The target was the terminase small subunit from Lactobacillales, possibly a single domain of it: MTEENKNLTIIDSWKVPSKEERETILNFEDETQNWHIYTDVPKHARKYEKFIDQTNPHRKGYNVKGGALAMLEGYLNDINVIISKKRKLEMTDEQKAERIKRLAEGRKNNKR

The starting design was a 74-residue minibinder: SDDDDEDVEAARRRAEAIARRYLKERGGSEDVKFRWYKYNSDPDYDEYGFQLEGKDKNGNPVQIIVILPTPPKQ

Computed backbone of the complex, before any changes:
Amino acid sequence: MTEENKNLTIIDSWKVPSKEERETILNFEDETQNWHIYTDVPKHARKYEKFIDQTNPHRKGYNVKGGALAMLEGYLNDINVIISKKRKLEMTDEQKAERIKRLAEGRKNNKR
Amino acid sequence: SDDDDEDVEAARRRAEAIARRYLKERGGSEDVKFRWYKYNSDPDYDEYGFQLEGKDKNGNPVQIIVILPTPPKQ
Repeated sequence: MTEENKNLTIIDSWKVPSKEERETILNFEDETQNWHIYTDVPKHARKYEKFIDQTNPHRKGYNVKGGALAMLEGYLNDINVIISKKRKLEMTDEQKAERIKRLAEGRKNNKR
Repeated sequence: SDDDDEDVEAARRRAEAIARRYLKERGGSEDVKFRWYKYNSDPDYDEYGFQLEGKDKNGNPVQIIVILPTPPKQ
């Protein structure tokens, strides 16, 4: 048994996808009890790079054009992953939908 | 108009497809349930964040968050 390779960082060249094909996936994995992230959104990759758990395998993809970090996959350190819920308050999504529907079809049916 | 509803609905379908593929690759269920979404228009970027629920390879519920950037257009 050879010493295991302690280089847990895999470096790849990465072609940044079109904006409509970019995504960030966060998943809490029961087996590891940690959050797993995959992102090919360059801003997210750079944002989360400092939180990658270096003691687990992880991958970094660098944009072939400038060498900037463009993809990241790995497990996050023992920190909570919180998606901010700062919705814009109100929420009145139903009010927005209602407004649009009234303008389009309820012009004579509902009051304004 | 329909533009906003169309955009959110298309993004939701993509998020669900992404989550299904992600789970399938890991032995989980392709049955993914949408919970809620958030649109974020920070100065840095616009994006939808979808919170979805699926099941892992052992059948346990798992939380998957898919974040999709949008054009920063209004």

The site centred on an exposed strand edge, where target Thr24, Leu26 and Phe28 formed backbone hydrogen bonds with Ile67, Ile65 and Gln63 of the binder's third strand. Alongside, the binder's helix laid Ile18, Arg21 and Tyr22 over target Glu23, Ile25, Asn27 and His36. All structures and outcomes here were computed, so real binding may differ. Each mutant was compared with the template, the best design up to that point.

## Mutant 1

The combination Arg21Ile, Tyr45Phe, Asn58Gln and Ile67Ala was predicted to impair binding severely. In the template, helix residue Arg21 formed a salt bridge with target Glu23, and Ile67 rested against target Thr24 and His44. Losing that charge or bulk may have mattered, but the mutant gave no reliable complex to inspect.

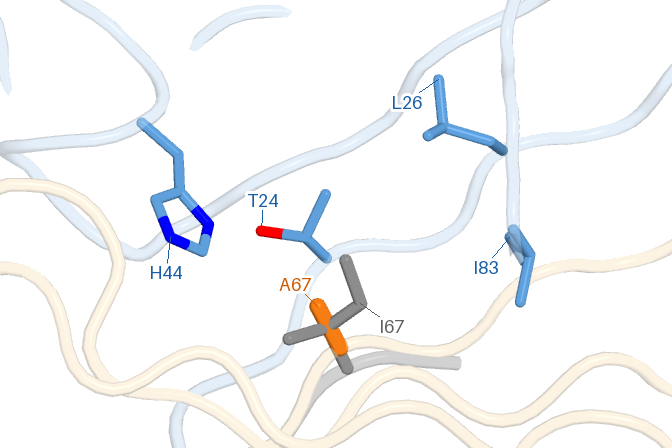
Ile67Ala near target Thr24, Leu26, His44 and Ile83, with the old side chain gray, the new one orange and target residues blue. Dashes in these pictures mark polar contacts in a single prediction; a bond that most other predictions lack is treated as absent in the text.

## Mutant 2

Asp3Glu left predicted affinity essentially unchanged and was not kept. Although the binder shifted, neither acid made lasting contact with the target from this terminal loop.

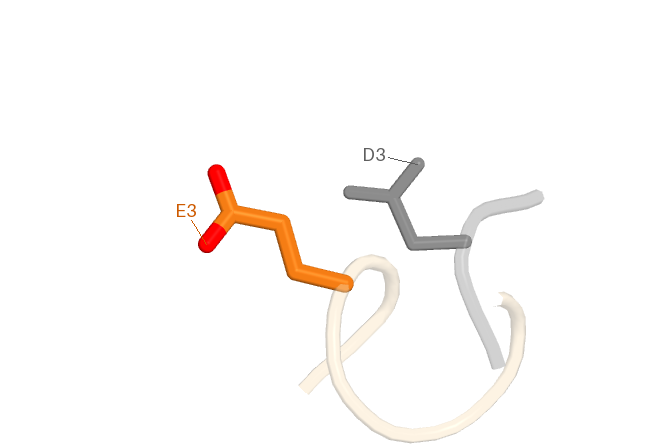
Asp3Glu, with no target residue near enough to draw.

## Mutant 3

With Ser1Asp, Arg14Lys, Arg26Tyr and Lys57Ala, computed binding went down, and the binder could not be placed reliably. Loop positions 1 and 57 had lacked steady partners. On the helix, Arg14 had only grazed target Glu20, and Arg26 target Glu29, His36 and Glu73, so the contacts identified no clear cause.

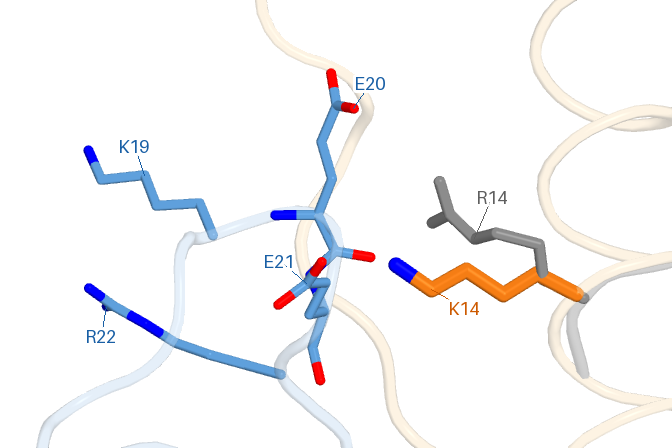
Arg14Lys, laid onto the template's pose, near target Lys19, Glu20, Glu21 and Arg22.

## Mutant 4

Arg26Tyr alone was expected to give a much weaker binder. No dependable pose emerged, and the arginine's light contacts did not explain so large an effect. Its flexible, positive side chain may have suited the acidic surroundings of target Glu29 and Glu73 better than a neutral ring did.

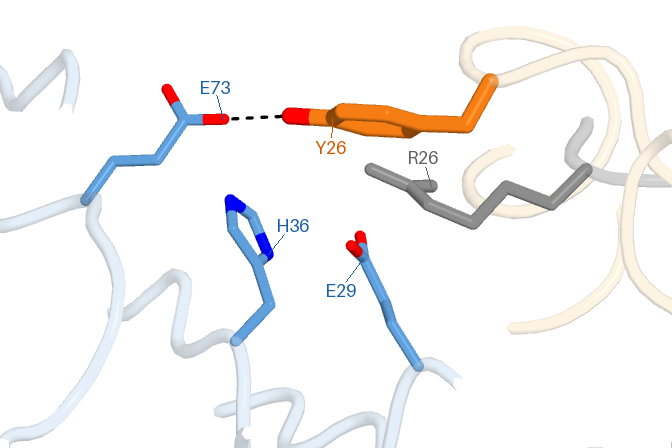
Arg26Tyr beside target Glu29, His36 and Glu73.

## Mutant 5

Predicted affinity fell sharply with Ile67Val and Pro72Val, and the binding mode became uncertain. Valine shortened the strand side chain that had met target Thr24 and His44, while replacing Pro72 may have loosened a tail that had no steady contact. The two effects could not be separated.

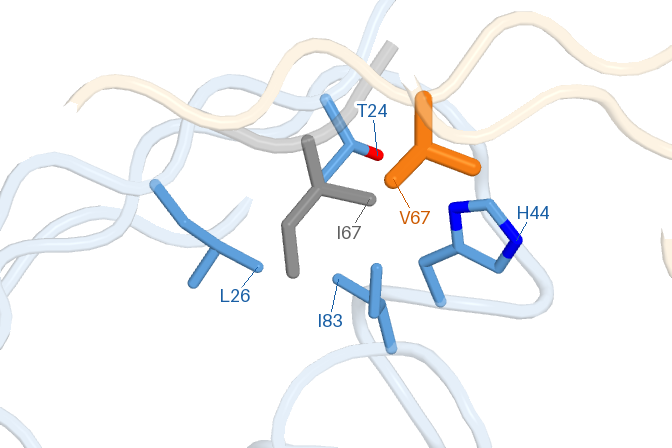
Ile67Val among target Thr24, Leu26, His44 and Ile83.

## Mutant 6

The mutant carrying Tyr22Glu, Arg26Trp, Glu47Arg and Gln63Met greatly underperformed in silico. On the helix, Tyr22 had covered target Ile25 and hydrogen-bonded to target Asn27 and His36; on the second strand, Glu47 had bonded to target His44. Removing the ring and reversing the charge at position 47 plausibly disrupted both patches, although no trustworthy structure confirmed this. The starting design remained the template.

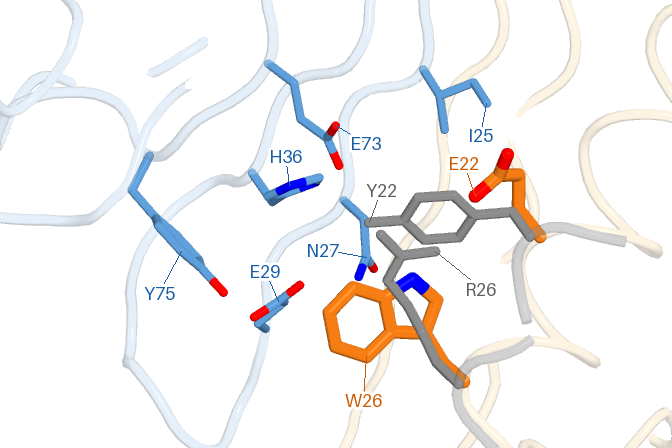
Tyr22Glu and Arg26Trp, laid onto the template's pose, near target Ile25, Asn27, Glu29 and His36.

## Mutant 7

Together, Ser41Pro and Ile64Thr were predicted to improve binding, and both entered the template. On the third strand, Ile64 had simply leaned on target Asn27, whereas Thr64 hydrogen-bonded to it. A hydroxyl is a natural partner for an amide, which may explain the gain, though Pro41 could have stiffened its loop without steadily touching the target. The binder moved, and its Tyr45 left target Lys43.

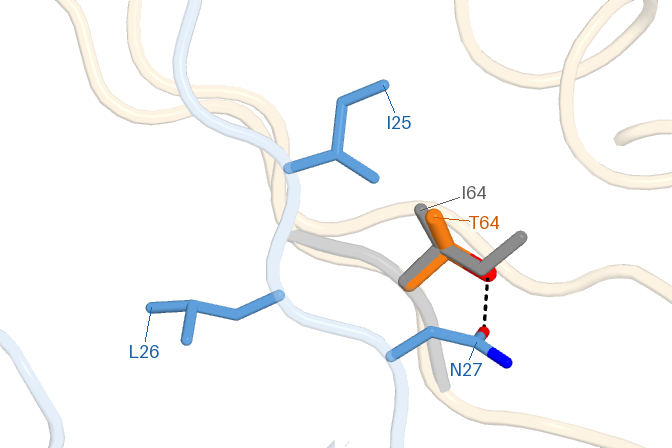
Ile64Thr near target Ile25, Leu26 and Asn27, with the old binder laid onto the new pose.

## Mutant 8

Ile67Thr lowered predicted affinity and was set aside. Threonine preserved the backbone hydrogen bond to target Thr24 but lost isoleucine's packing against that residue and target His44. As the pose shifted, binder Asp44 and Gln63 also lost contacts with target Lys43 and Trp35, respectively. This template apparently had little to offset those losses.

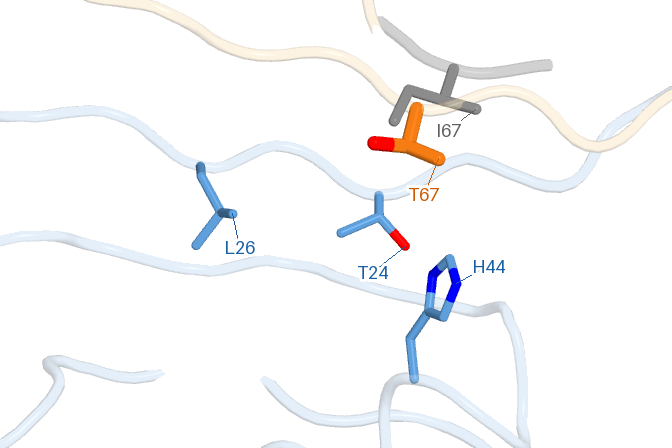
Ile67Thr beside target Thr24, Leu26 and His44.

## Mutant 9

Computed binding went up with Pro69Tyr, which was carried forward. At the end of the third strand, proline had touched target Lys19 and Arg22; tyrosine lay against target Lys19 and Val41, probably offering their hydrocarbon portions a broader surface. The binder also resettled: Arg26 gained a hydrogen bond to target His36, Tyr45 reached target Lys19 and Ile65 met target Ile83, while Arg14 released target Glu21 and Glu23.

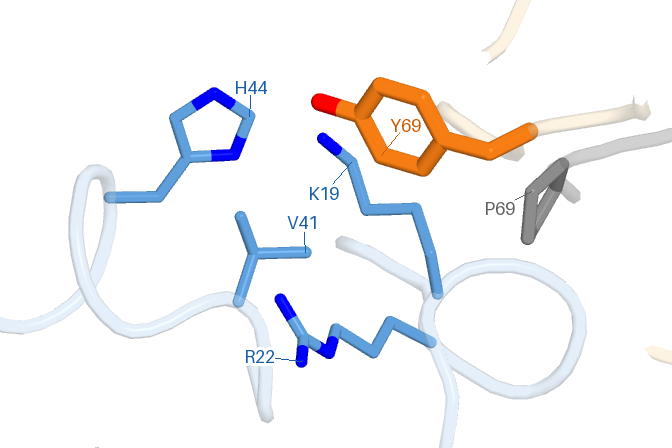
Pro69Tyr among target Lys19, Arg22, Val41 and His44.

## Mutant 10

Pairing Arg26Lys with Ile67Glu produced a steep fall in predicted affinity and no credible pose. By now, Arg26 formed a salt bridge with target Glu29 and hydrogen bonds with target His36 and Tyr75. Lysine retained the charge but lacked the branched group that can serve several partners, and glutamate put a charge where Ile67 had packed against target Thr24 and His44. Either could have been responsible.

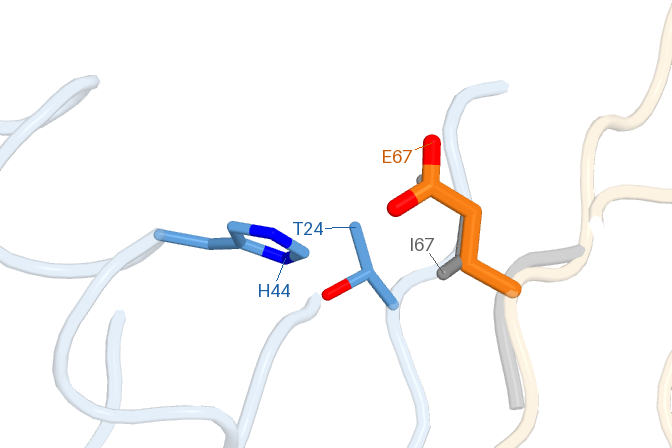
Ile67Glu, laid onto the template's pose, near target Thr24 and His44.

## Mutant 11

Tyr22Leu was predicted to impair binding greatly. Leucine still touched target Ile25, but lost the packing against target Asn27 and His36 and the hydrogen bond to the latter. In the shifted complex, binder Arg26 also parted from target His36 and Tyr75. The tyrosine thus seemed to support a network that hydrophobicity alone could not maintain.

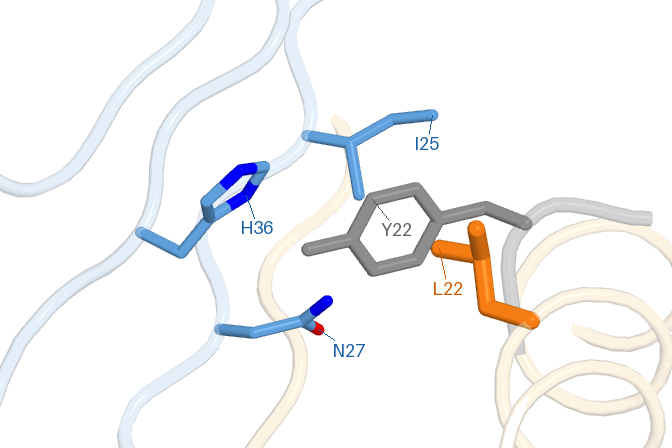
Tyr22Leu beside target Ile25, Asn27 and His36.

## Mutant 12

The mutant with Asp3Glu, Glu6Pro, Tyr37Phe and Ile67Thr outperformed the template in silico and replaced it. On the first strand, Phe37 settled against target Met91, a good nonpolar match, where tyrosine had made no stable contact. Positions 3 and 6 still had no steady partners. With the pose altered, binder Asn60 engaged target Glu31, and Pro61 formed a backbone hydrogen bond with target Asp30.

Thr67 again kept only its backbone bond to target Thr24. Since it had been unfavorable alone on an earlier template, the changed context may have compensated for it, but no single mutation could be credited.

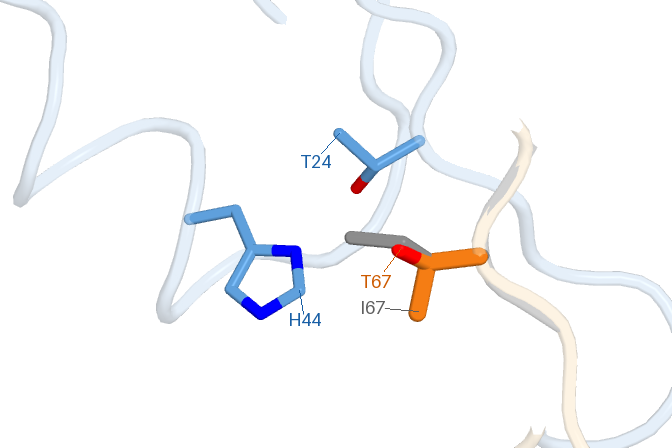
Ile67Thr near target Thr24 and His44, with the old binder laid onto the new pose.

## Mutant 13

Ser1Arg with Phe37Leu was expected to make a weaker binder. Position 1 had no lasting contact before or after, whereas Leu37 only brushed target Met91. Loss of the ring's broad contact with methionine was the likelier cause, though it was not tested alone.

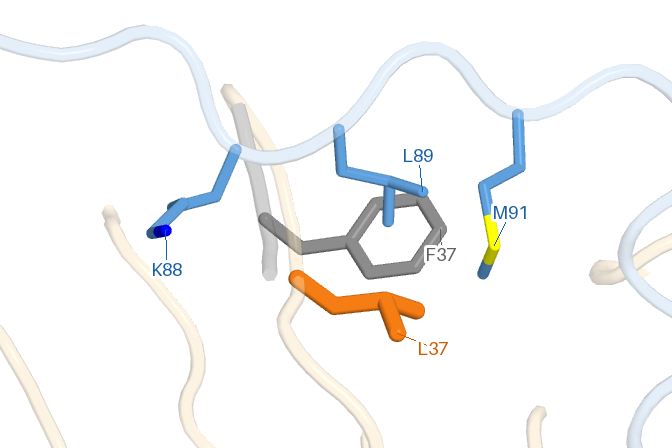
Phe37Leu near target Lys88, Leu89 and Met91.

## Mutant 14

Computed binding dropped far below the template's with Asp7Tyr, Phe37Glu, Pro41Glu and Tyr69Trp. The mutations removed the acid paired with target Arg99, placed negative charges where the binder had touched target Met91 and Glu98, and enlarged the ring beside target Lys19. Any of these could have hurt, and the mutant's placement was too uncertain to say more.

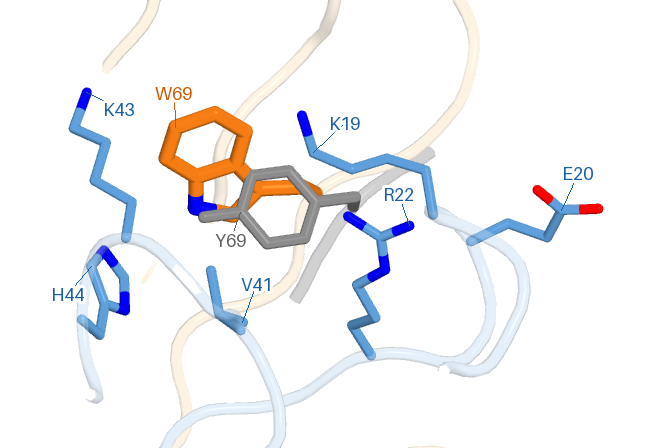
Tyr69Trp, laid onto the template's pose, near target Lys19, Arg22, Val41 and His44.

## Mutant 15

Asn60Tyr performed about as well as the template in silico and was not adopted. At the start of the third strand, tyrosine stayed against target Glu31 but lost asparagine's hydrogen bond to it. Either that bond contributed little or the ring made up for it.

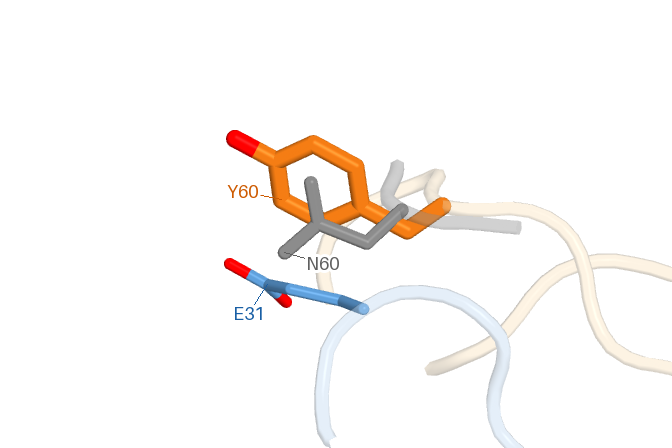
Asn60Tyr beside target Glu31.

## Mutant 16

With Tyr45Leu, predicted affinity fell heavily. This loop tyrosine had lain against target Lys19 and Glu20 and hydrogen-bonded to the glutamate; leucine retained only the lysine contact. Binder Arg26 also lost its bond to target His36. The position appeared to need tyrosine's reach, its hydroxyl, or both.

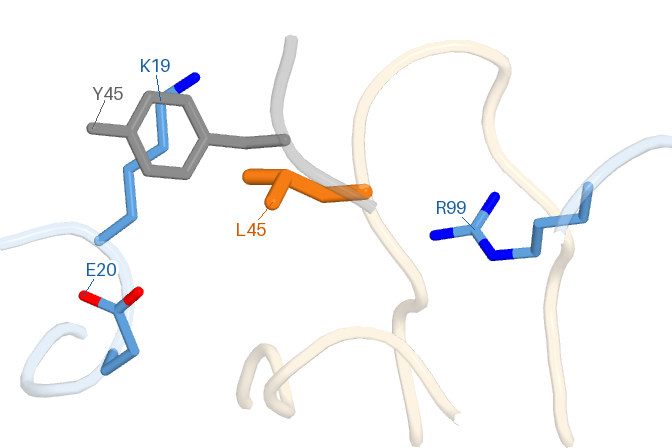
Tyr45Leu near target Lys19, Glu20 and Arg99.

## The resulting design

Mutant 12 was the best design overall, predicted to bind far better than the start: SDEDDPDVEAARRRAEAIARRYLKERGGSEDVKFRWFKYNPDPDYDEYGFQLEGKDKNGNPVQTIVTLYTPPKQ

It carried Asp3Glu, Glu6Pro, Tyr37Phe, Ser41Pro, Ile64Thr, Ile67Thr and Pro69Tyr, and its modelled interface was well defined.

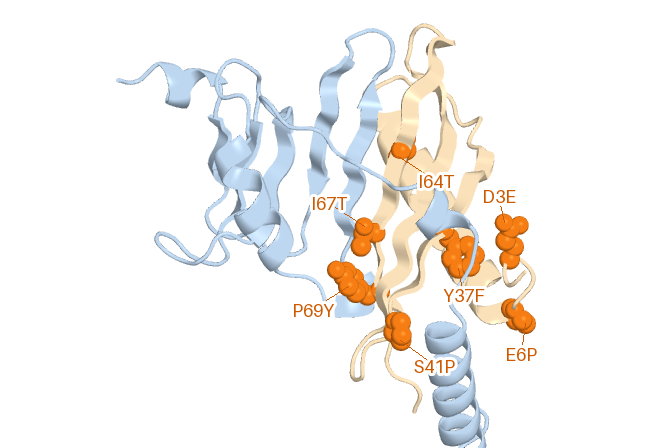
The final complex, with the target pale blue, the binder pale orange and side chains that differ from the start as orange spheres.

The predictions favored a binder strand paired along target Thr24 to Asp30, with nonpolar Ile65 against target Trp35 and Ile83 and a tyrosine at position 69 beside target Lys19. Single mutations also supported Tyr22 over target Ile25, Asn27 and His36, Arg26 near target Glu29, and Tyr45 against target Lys19 and Glu20. A small hydrogen-bonding residue at 64 facing target Asn27, and phenylalanine at 37 on target Met91, were favored only in combination with other mutations.

The predictions argued against replacing Tyr22 or Tyr45 with leucine, or Arg26 with an aromatic residue. Position 67 called for caution, since replacing its isoleucine accompanied a computed loss in every setting except the final one. Overall, they favored strand pairing flanked by side chains that could both pack and hydrogen-bond.